# Designing a nanobody against an acyl-CoA thioester hydrolase

The target is an acyl-CoA thioester hydrolase from Bacillota, an enzyme of the family that cleaves the thioester bond of acyl-CoAs; the sequence below may be only one domain of it. The site poses a mixed chemical problem. Within a small area it presents an acid (E3), a base (R8), greasy surface (P6, L76), a strand patch including Y78, K80, Y93 and E94, and a polar loop running from Q98 to N100. A binder has to satisfy charges and cover hydrophobic surface at the same time.

The binder is a nanobody, numbered here sequentially along the chain. At the start, its V32 and I33 sat against the loop at E3, T5 and P6, D50 and E52 paired with R8, and F101 covered the strand patch. Every structure and every binding effect described here was computed, not measured, and any of them could be wrong.

Target sequence: MTEITPYRRKAQYYETDQMGIIHHSNYIRWFEETRVDYLDKCEISYQRIEEIGIIIPVLEVLATYKEMVRFNDQVLIYTKVDEYTGTRLTLSYEIRNQTNELLTTGYSKHCFLSAETGRLISLKKSFPEVHQKFLNM

Starting binder: QVQLVESGGGLVQAGGSLRLSCAASRSSSSFVIMGWYRQAPGKQRELVADIESGGDTYYADSVKGRFTIARDNAKNTAYLQMNSLKPEDTAVYYCNAAGGFGSGPALWGQGTQVTVSS

In silico complex, binder last:
């Protein structure tokens, strides 16, 4: 399979704001849900990575809002790897409705830390099997 | 110019079966999602079923256990097997396909009428 399928979710009532639309901050949480799903589908799950001692903190997140999302809207969230260097990972996201209209775009930037030492690491040097999996994404 | 071509609609008695097909007119790049929507008179268009390129399926509650969606990626074709049809399934059925990240609007077929008589 050359493309990873999207993450599907329905916008929840508790995610709305006083304007009756999804509060802008919840899109960051949706990116996280999507990233977790994406890595699972790539067989390099967060759970597995953390079990072997790797932490992937978020350094930067950006969301650009194009169309409102409301309670009960179904959304499909697509991920693409923009960059992976062994020390850094950048993912981009597209949130679309069921008719494939673009609703929100964004990205997240990450680095890798050793859970044991808290220090920045290179996956190429420290975890070559994981490094290979990220390269194949 | 990729077009979706639908076939298999028609008139059937309640309890009967129909099989819809939707083929892309050219072998374009793979679609991440193919599926069917339906619109009955006086109602909003609703998702019936879709299938991802990897084989995962999604069904509306109203059709679970009665309808089965499948796809042949090599032929860019999706199939909807509709069993145990009810008068409530009467609608125009539209094929839909979407390309994924960075793609343009989803493609839609022209629609095919399914009429289930009681």
């Amino acid at each position: 399979m050359t493309e990873i399928t999207p993450y599907r979710r329905k916008a929840q009532y508790y995610e709305t704001d006083q304007m009756g639309i999804i509060h802008h901050s919840n899109y960051i949480r949706w990116f996280e849900e999507t990233r977790v799903d994406y890595l699972d589908k790539c067989e390099i799950s967060y759970q597995r990575i953390e079990e072997i001692g790797i932490i992937i903190p978020v350094l930067e997140v950006l969301a650009t809002y194009k169309e409102m999302v409301r309670f009960n809207d179904q959304v499909l969230i697509y991920t693409k790897v923009d960059e992976y260097t062994g020390t850094r990972l950048t993912l981009s996201y597209e949130i679309r409705n069921q008719t494939n209209e673009l609703l929100t775009t964004g990205y997240s930037k990450h680095c890798f830390l050793s859970a044991e030492t808290g220090r920045l690491i290179s996956l190429k040097k420290s975890f070559p099997e994981v490094h290979q999996k990220f390269l194949n994404m | 110019q990729v077009q979706l071509v639908e076939s298999g609609g028609g008139l059937v008695q309640a309890g009967g079966s129909l099989r819809l097909s939707c083929a892309a007119s050219r072998s374009s790049s793979s679609f991440v999602i193919m599926g069917w929507y339906r619109q009955a008179p006086g109602k909003q268009r609703e998702l019936v079923a879709d299938i991802e390129s990897g084989g995962d399926t999604y069904y509306a509650d109203s059709v679970k256990g009665r309808f089965t969606i499948a796809r042949d990626n090599a032929k860019n074709t999706a199939y909807l097997q509709m069993n145990s049809l009810k008068p409530e399934d009467t609608a125009v059925y539209y094929c839909n396909a979407a390309g994924g990240f960075g793609s343009g609007p989803a493609l839609w077929g022209q629609g095919t009428q399914v009429t289930v008589s009681s």

Each round changed two or three residues of the best design so far, called the parent.

## Round 1: positions 32 and 101

The binder with V to I at position 32 and F to V at position 101 was predicted to bind far worse than the parent, so the starting design remained the parent. Both residues sit in binding loops: V32 in CDR1, against target E3 and T5, and F101 in CDR3, against Y78, T79, K80, S92, Y93 and E94. With both substitutions in place, the model could not settle on a reliable placement. Valine has no aromatic ring and is much smaller than phenylalanine, so it probably could not cover that broad patch, though the two changes were not separated.

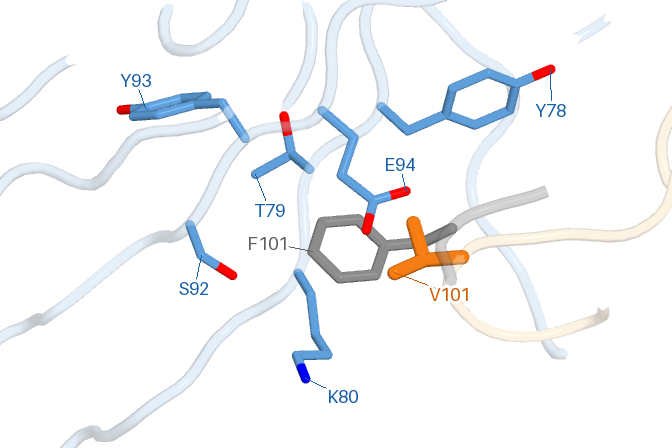
Close-up of F101V, with the variant laid onto the parent's pose: old side chain gray, new one orange, and target residues Y78, T79, K80, S92, Y93 and E94 blue. In every panel, a dashed line is a polar contact in that particular model; the text follows the consensus of the predictions, so the two can differ.

## Round 2: positions 98, 99 and 100

After A to K at position 98, G to S at position 99 and G to A at position 100, the binder was modelled as holding the target more tightly than the parent did, and it became the new parent. All three lie in CDR3. A98 had rested on target N100; K98 instead lay against L76, and its side chain hydrogen-bonded to the backbone of target Q98. A100 now packed against E3, while S99 made only slight contact with Y78. Some bonds were lost, including backbone hydrogen bonds from G102 to E94 and from S103 to R96. Lysine's long, polar-tipped chain may have repaid that loss, but the three changes came as a set.

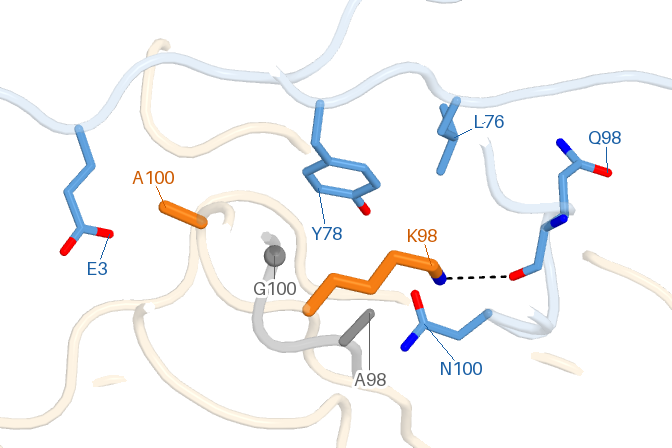
Close-up of A98K and G100A, with target residues E3, L76, Y78, Q98 and N100.

## Round 3: positions 30 and 33

Making S to D at position 30 and I to V at position 33 sent predicted binding sharply down, and the parent stayed in place. In CDR1, S30 had only grazed E3, while I33 packed against P6 and L76. The altered binder had no dependable modelled position. Aspartate brings a negative charge towards the acid E3, a likely source of repulsion, but the trimmed side chain at 33 may have contributed as well.

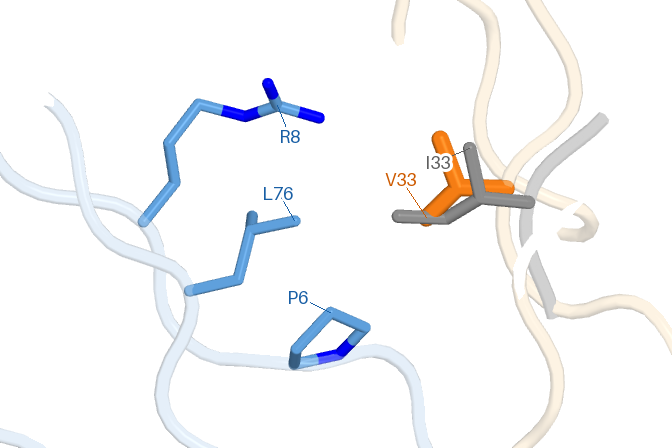
Close-up of I33V, with target residues P6, R8 and L76.

## Round 4: positions 32, 52 and 53

The binder with V to P at position 32, E to Q at position 52 and S to T at position 53 was predicted to fall far short of the parent, which was kept. V32 had packed on T5 and P6. In CDR2, E52 had packed on and hydrogen-bonded to T5 while forming a salt bridge with R8; S53 had little contact with T5. None of this could be traced in the variant, whose placement was uncertain. Glutamine is close to glutamate in size but uncharged, so losing the pairing with R8 is a plausible part of the cause.

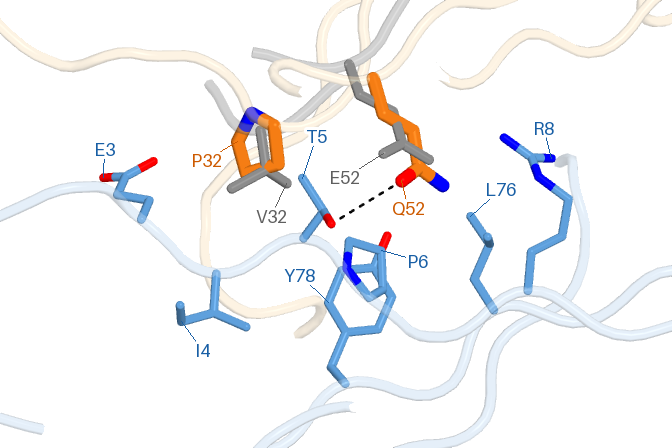
Close-up of E52Q and V32P, with target residues E3, I4, T5, P6, R8, L76 and Y78.

## Round 5: positions 32 and 101

After V to A at position 32 and F to Y at position 101, the binder was expected to hold the target far more loosely than the parent, so neither substitution was carried forward. V32 had been in contact with T5 and P6, and F101 with the strand patch from Y78 to E94. The model gave no trustworthy arrangement for the new pair. Alanine offers less hydrophobic surface than valine, which may have weakened the CDR1 contact; the part played by tyrosine could not be read from this round.

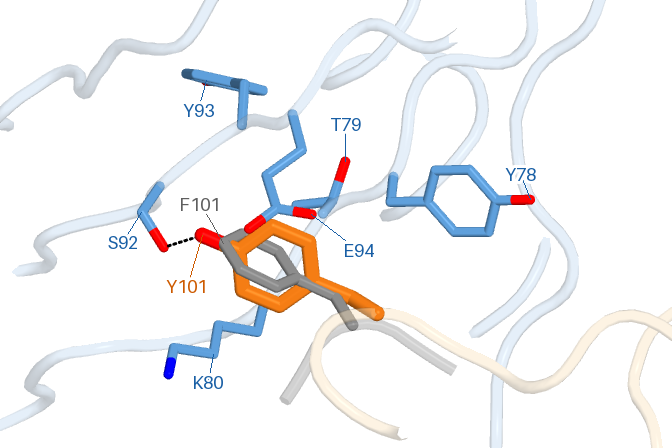
Close-up of F101Y, with target residues Y78, T79, K80, S92, Y93 and E94.

## Round 6: positions 30 and 101

Making S to R at position 30 and F to Y at position 101 raised predicted binding, and this design became the parent. R30 packed on E3 and formed a salt bridge with it, where S30 had scarcely touched it. Y101 kept every one of F101's contacts on the strand patch. The opposite charges of arginine and E3 offer the simplest explanation, although tyrosine's share is unknown.

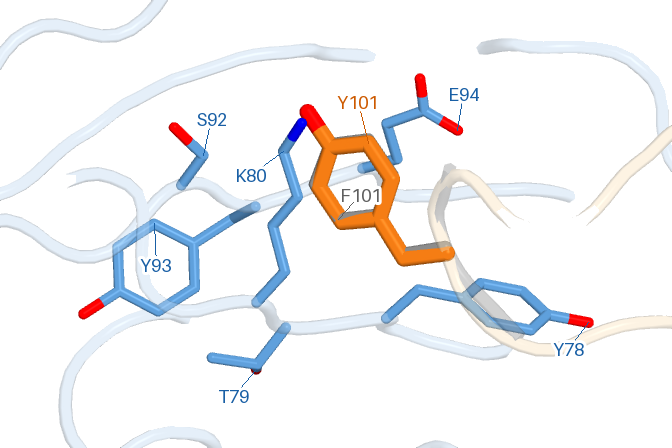
Close-up of F101Y, with target residues Y78, T79, K80, S92, Y93 and E94.

## Round 7: positions 33, 52 and 53

The binder with I to L at position 33, E to A at position 52 and S to N at position 53 was predicted to bind much more weakly than the parent, which remained unchanged. I33 had packed on P6 and L76, and E52 on T5 with a salt bridge to R8, while S53 sat at the edge of T5. The variant's position on the target could not be modelled with confidence. Alanine cannot pair with R8, a probable handicap, but leucine and asparagine were changed alongside it.

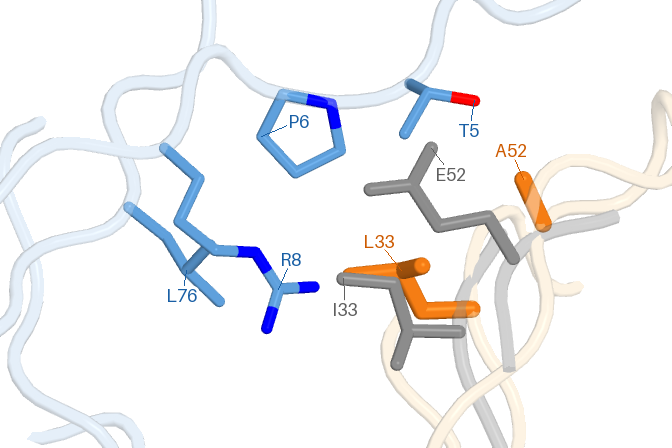
Close-up of I33L and E52A, with target residues T5, P6, R8 and L76.

## Round 8: positions 29 and 101

After S to F at position 29 and Y to F at position 101, the binder was modelled as holding on less tightly than the parent, so the parent stayed. Position 29, in CDR1, had no steady contact with the target before or after. F101 reproduced all of Y101's contacts, and E52 even gained a hydrogen bond to T5. The contacts therefore do not explain the decline.

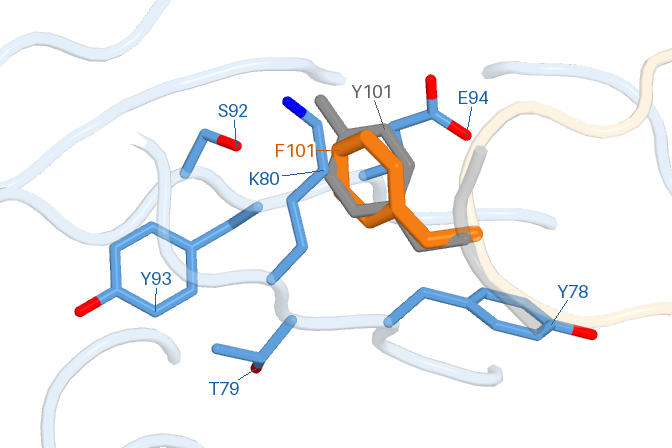
Close-up of Y101F, with target residues Y78, T79, K80, S92, Y93 and E94.

## Round 9: positions 33, 98 and 101

Making I to M at position 33, K to V at position 98 and Y to F at position 101 caused a large predicted drop in binding, and all three were set aside. I33 had covered P6 and L76; K98 had packed on L76 and hydrogen-bonded to the backbone of target Q98; Y101 had covered the strand patch. No firm placement emerged for the variant. Valine's side chain cannot form the hydrogen bond that lysine made, which may be one cause among three.

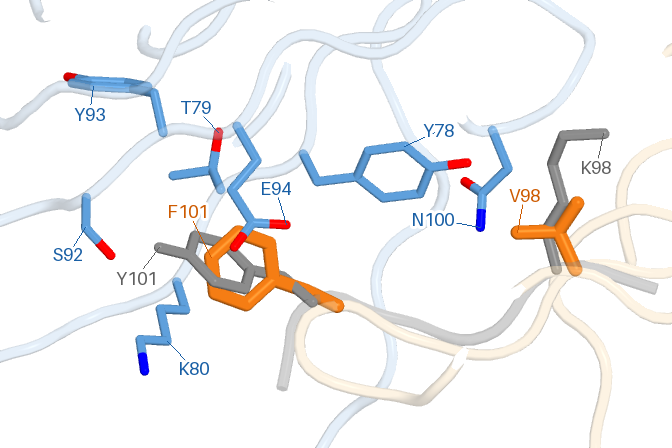
Close-up of Y101F and K98V, with target residues Y78, T79, K80, S92, Y93, E94 and N100.

## Round 10: positions 30, 99 and 103

The binder with R to N at position 30, S to V at position 99 and S to Y at position 103 was predicted to do far worse than the parent, which was retained. R30 had held E3 through packing and a salt bridge. In CDR3, S99 had lightly touched Y78 and S103 had lightly touched E3. The model lost its certainty about where the binder sat. Asparagine is uncharged and cannot replace the salt bridge, a reasonable but incomplete explanation.

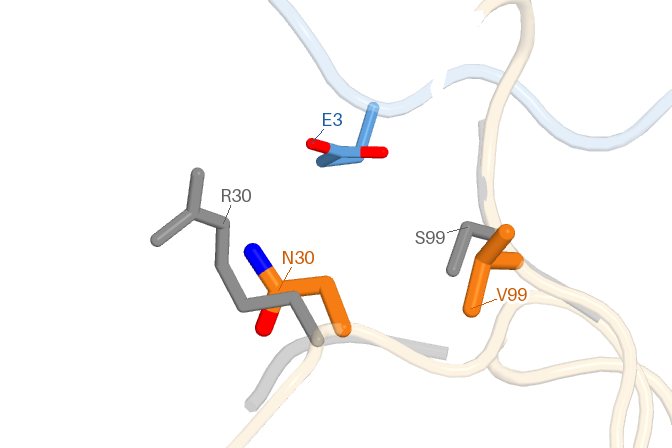
Close-up of R30N and S99V, with target residue E3.

## Round 11: positions 100 and 101

After A to Y at position 100 and Y to R at position 101, the binder was expected to grip the target much more loosely than the parent, and the parent was kept. The small A100 had packed on E3, and Y101 had spread over the strand patch. The variant had no convincing modelled pose. Arginine lacks an aromatic ring, which probably suits that patch poorly, though the bulky tyrosine next door could also have interfered.

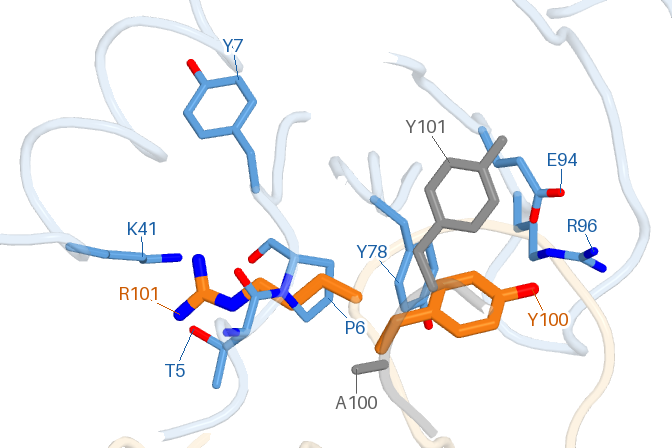
Close-up of Y101R and A100Y, with the variant laid onto the parent's pose and target residues T5, P6, Y7, K41, Y78, E94 and R96.

## Round 12: positions 50, 53 and 100

Making D to E at position 50, S to H at position 53 and A to V at position 100 greatly lowered predicted binding, so the parent was unchanged. D50, in CDR2, had formed a salt bridge with R8; S53 had brushed T5; A100 had packed on E3. The variant could not be placed reliably. Glutamate keeps the negative charge but is longer than aspartate, so size may matter at 50, if that substitution was responsible at all.

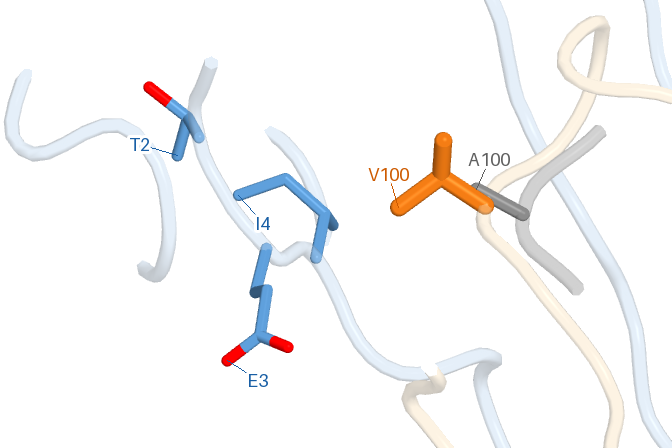
Close-up of A100V, with target residues T2, E3 and I4.

## Round 13: positions 101 and 103

The binder with Y to F at position 101 and S to K at position 103 was predicted to outbind the parent and took its place. F101 again made all the strand-patch contacts that Y101 had made. K103 packed on E3, which S103 had only grazed, while R30 lost its salt bridge with that same acid. Lysine's positive charge suits E3 and may have more than offset the loss, but the change at 101 came with it.

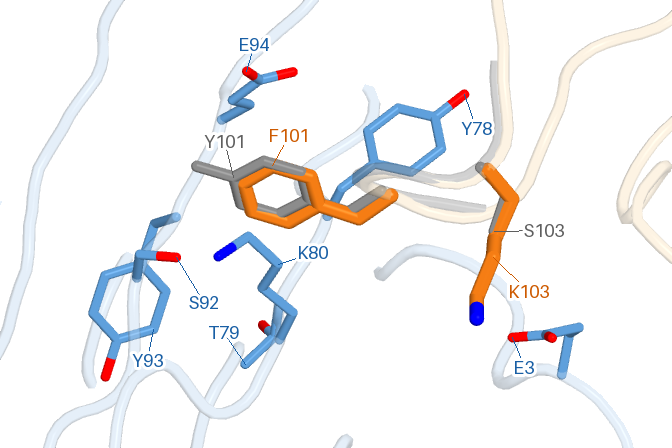
Close-up of Y101F and S103K, with target residues E3, Y78, T79, K80, S92, Y93 and E94.

## Round 14: positions 32 and 52

After V to H at position 32 and E to Q at position 52, the binder was modelled as holding on far less tightly than the parent, which stayed. V32 now packed on E3, T5 and P6, and E52 packed on T5 while pairing with R8. Neither set of contacts could be confirmed in the variant. Histidine is more polar than valine and glutamine lacks glutamate's charge; either mismatch could have contributed.

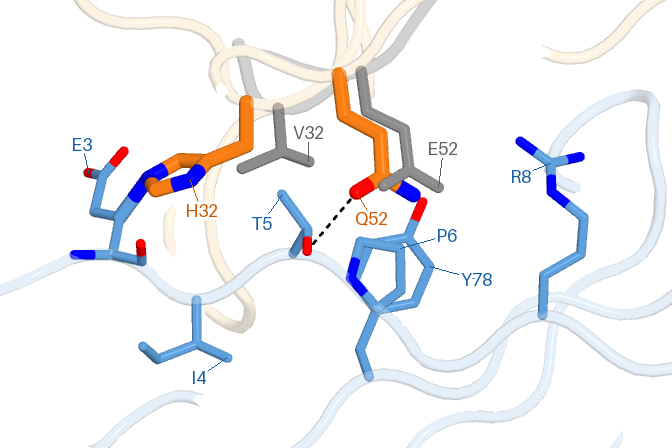
Close-up of V32H and E52Q, with target residues E3, I4, T5, P6, R8 and Y78.

## Round 15: positions 53 and 100

Making S to Q at position 53 and A to R at position 100 cut predicted binding heavily, and neither was kept. S53 had only a marginal contact with T5, whereas A100 packed on E3. The model found no secure position for the variant. Arginine's charge would suit E3, so its much greater size is the likelier difficulty at 100.

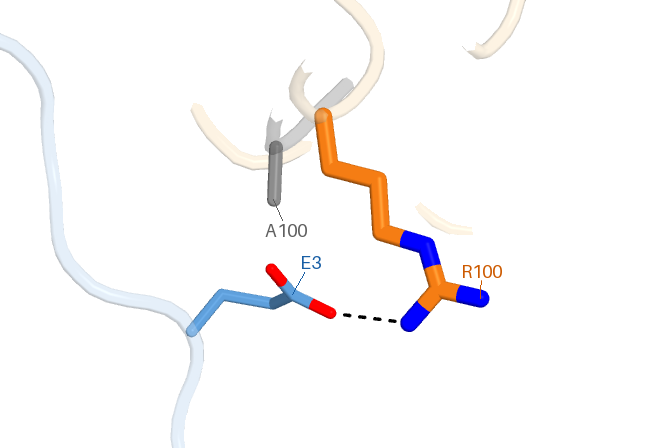
Close-up of A100R, with target residue E3.

## Round 16: positions 50 and 58

The binder with D to Q at position 50 and Y to H at position 58 was predicted to trail the parent by a wide margin, so the parent held. Both CDR2 residues had worked on R8, D50 through a salt bridge and Y58 by packing. The variant's pose was too uncertain to interpret. Glutamine has no charge to offer R8, which probably hurt, but the loss of tyrosine cannot be separated from it.

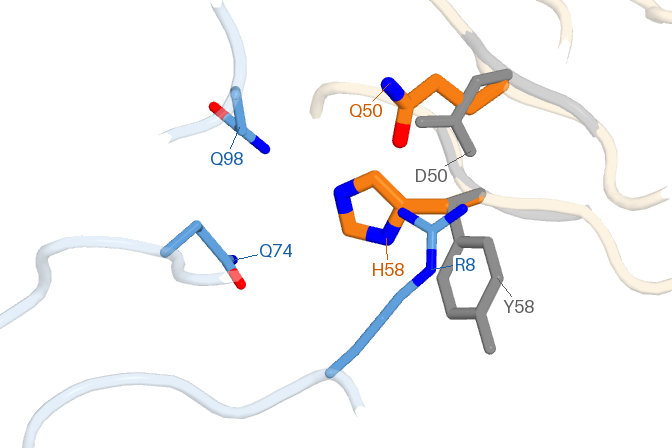
Close-up of D50Q and Y58H, with the variant laid onto the parent's pose and target residues R8, Q74 and Q98.

## Round 17: positions 32 and 98

After V to H at position 32 and K to P at position 98, the binder was expected to hold the target far more loosely than the parent, and the parent was kept. This time the contacts could be compared. H32 packed on T5, P6 and Y78 but no longer on E3. P98 packed on target N100, giving up L76, target Q98 and the hydrogen bond to the latter's backbone. S99 gained backbone hydrogen bonds to R96 and N100, but A100 and K103 both left E3, and W108 left T99. Proline's short, nonpolar side chain could not do lysine's work, which may have helped to shift the loop.

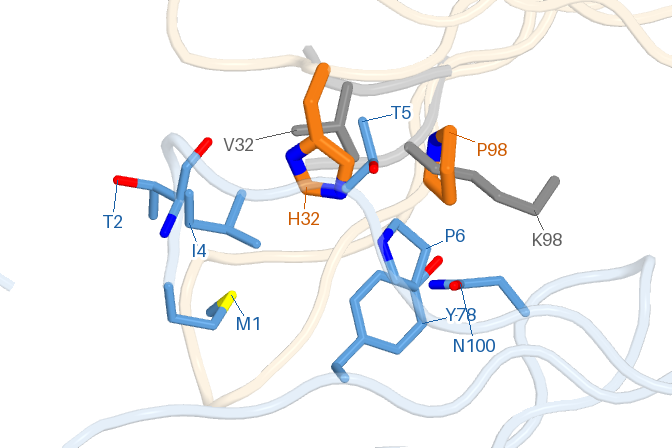
Close-up of V32H and K98P, with target residues M1, T2, I4, T5, P6, Y78 and N100.

## Round 18: positions 52 and 106

Making E to L at position 52 and A to P at position 106 lowered predicted binding, and the parent was retained. L52 still packed on T5 but lost the salt bridge with R8, and P106, in CDR3, barely met target N100, where A106 had packed. D56 picked up a salt bridge with R8, and Y58 moved from R8 to Q74 and target Q98. Meanwhile, Y37 lost its packing on target Q98 and K98 its packing on L76. Leucine can supply grease but not charge, so D56 may have made up only part of the deficit.

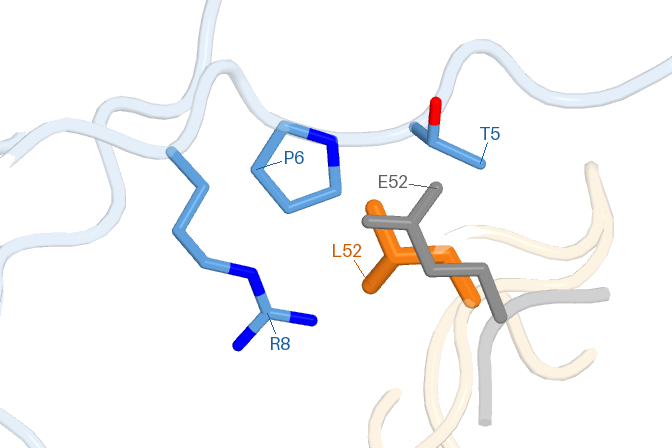
Close-up of E52L, with target residues T5, P6 and R8.

## The final design

The best design overall was the one from round 13, predicted to bind far better than the starting nanobody. It differs from the start by S30R, A98K, G99S, G100A and S103K; position 101 went to tyrosine and came back to phenylalanine.

Final binder: QVQLVESGGGLVQAGGSLRLSCAASRSSSRFVIMGWYRQAPGKQRELVADIESGGDTYYADSVKGRFTIARDNAKNTAYLQMNSLKPEDTAVYYCNAKSAFGKGPALWGQGTQVTVSS

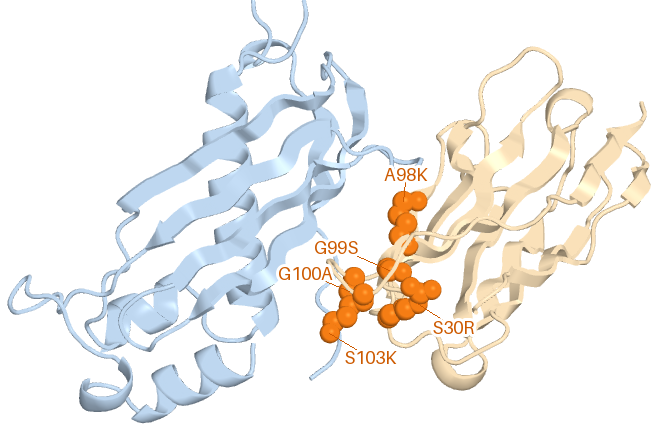
The whole final complex, with the target pale blue, the binder pale orange, and the side chains that differ from the start shown as orange spheres.

## What this target wants from a binder

The predictions favor a binder that matches charge at both ends of the site and keeps hydrophobic side chains between them. Because every round changed more than one residue, these are lessons about combinations, not proven effects of single substitutions.

Around R8, they favor acids at 50 and 52, with Y58 packing alongside. Neutral replacements at 52 always accompanied a decline, and even glutamate for aspartate at 50 appeared in a failed set. Near E3, they favor basic side chains: R30 and K103 each arrived in an improved design, although R30's salt bridge was not needed once K103 was present. An acid at 30 is best avoided.

For the loop and L76, V32 and I33 are the safest choices. Every alternative tried, even a closely related one, came in a set that fell far behind. Position 101 calls for an aromatic ring on the strand patch. Phenylalanine and tyrosine made the same contacts there, and the choice between them remains open, whereas valine and arginine appeared only in sets that failed.

In the rest of CDR3, lysine at 98 is favored for reaching both L76 and the backbone of target Q98, and a small alanine at 100 for sitting against E3; larger residues at 100 are a risk. Alanine also looks preferable to proline at 106, though that evidence is a single paired change. Serine at 53 touched the target little, yet every set that replaced it did badly, so there is no predicted case for changing it.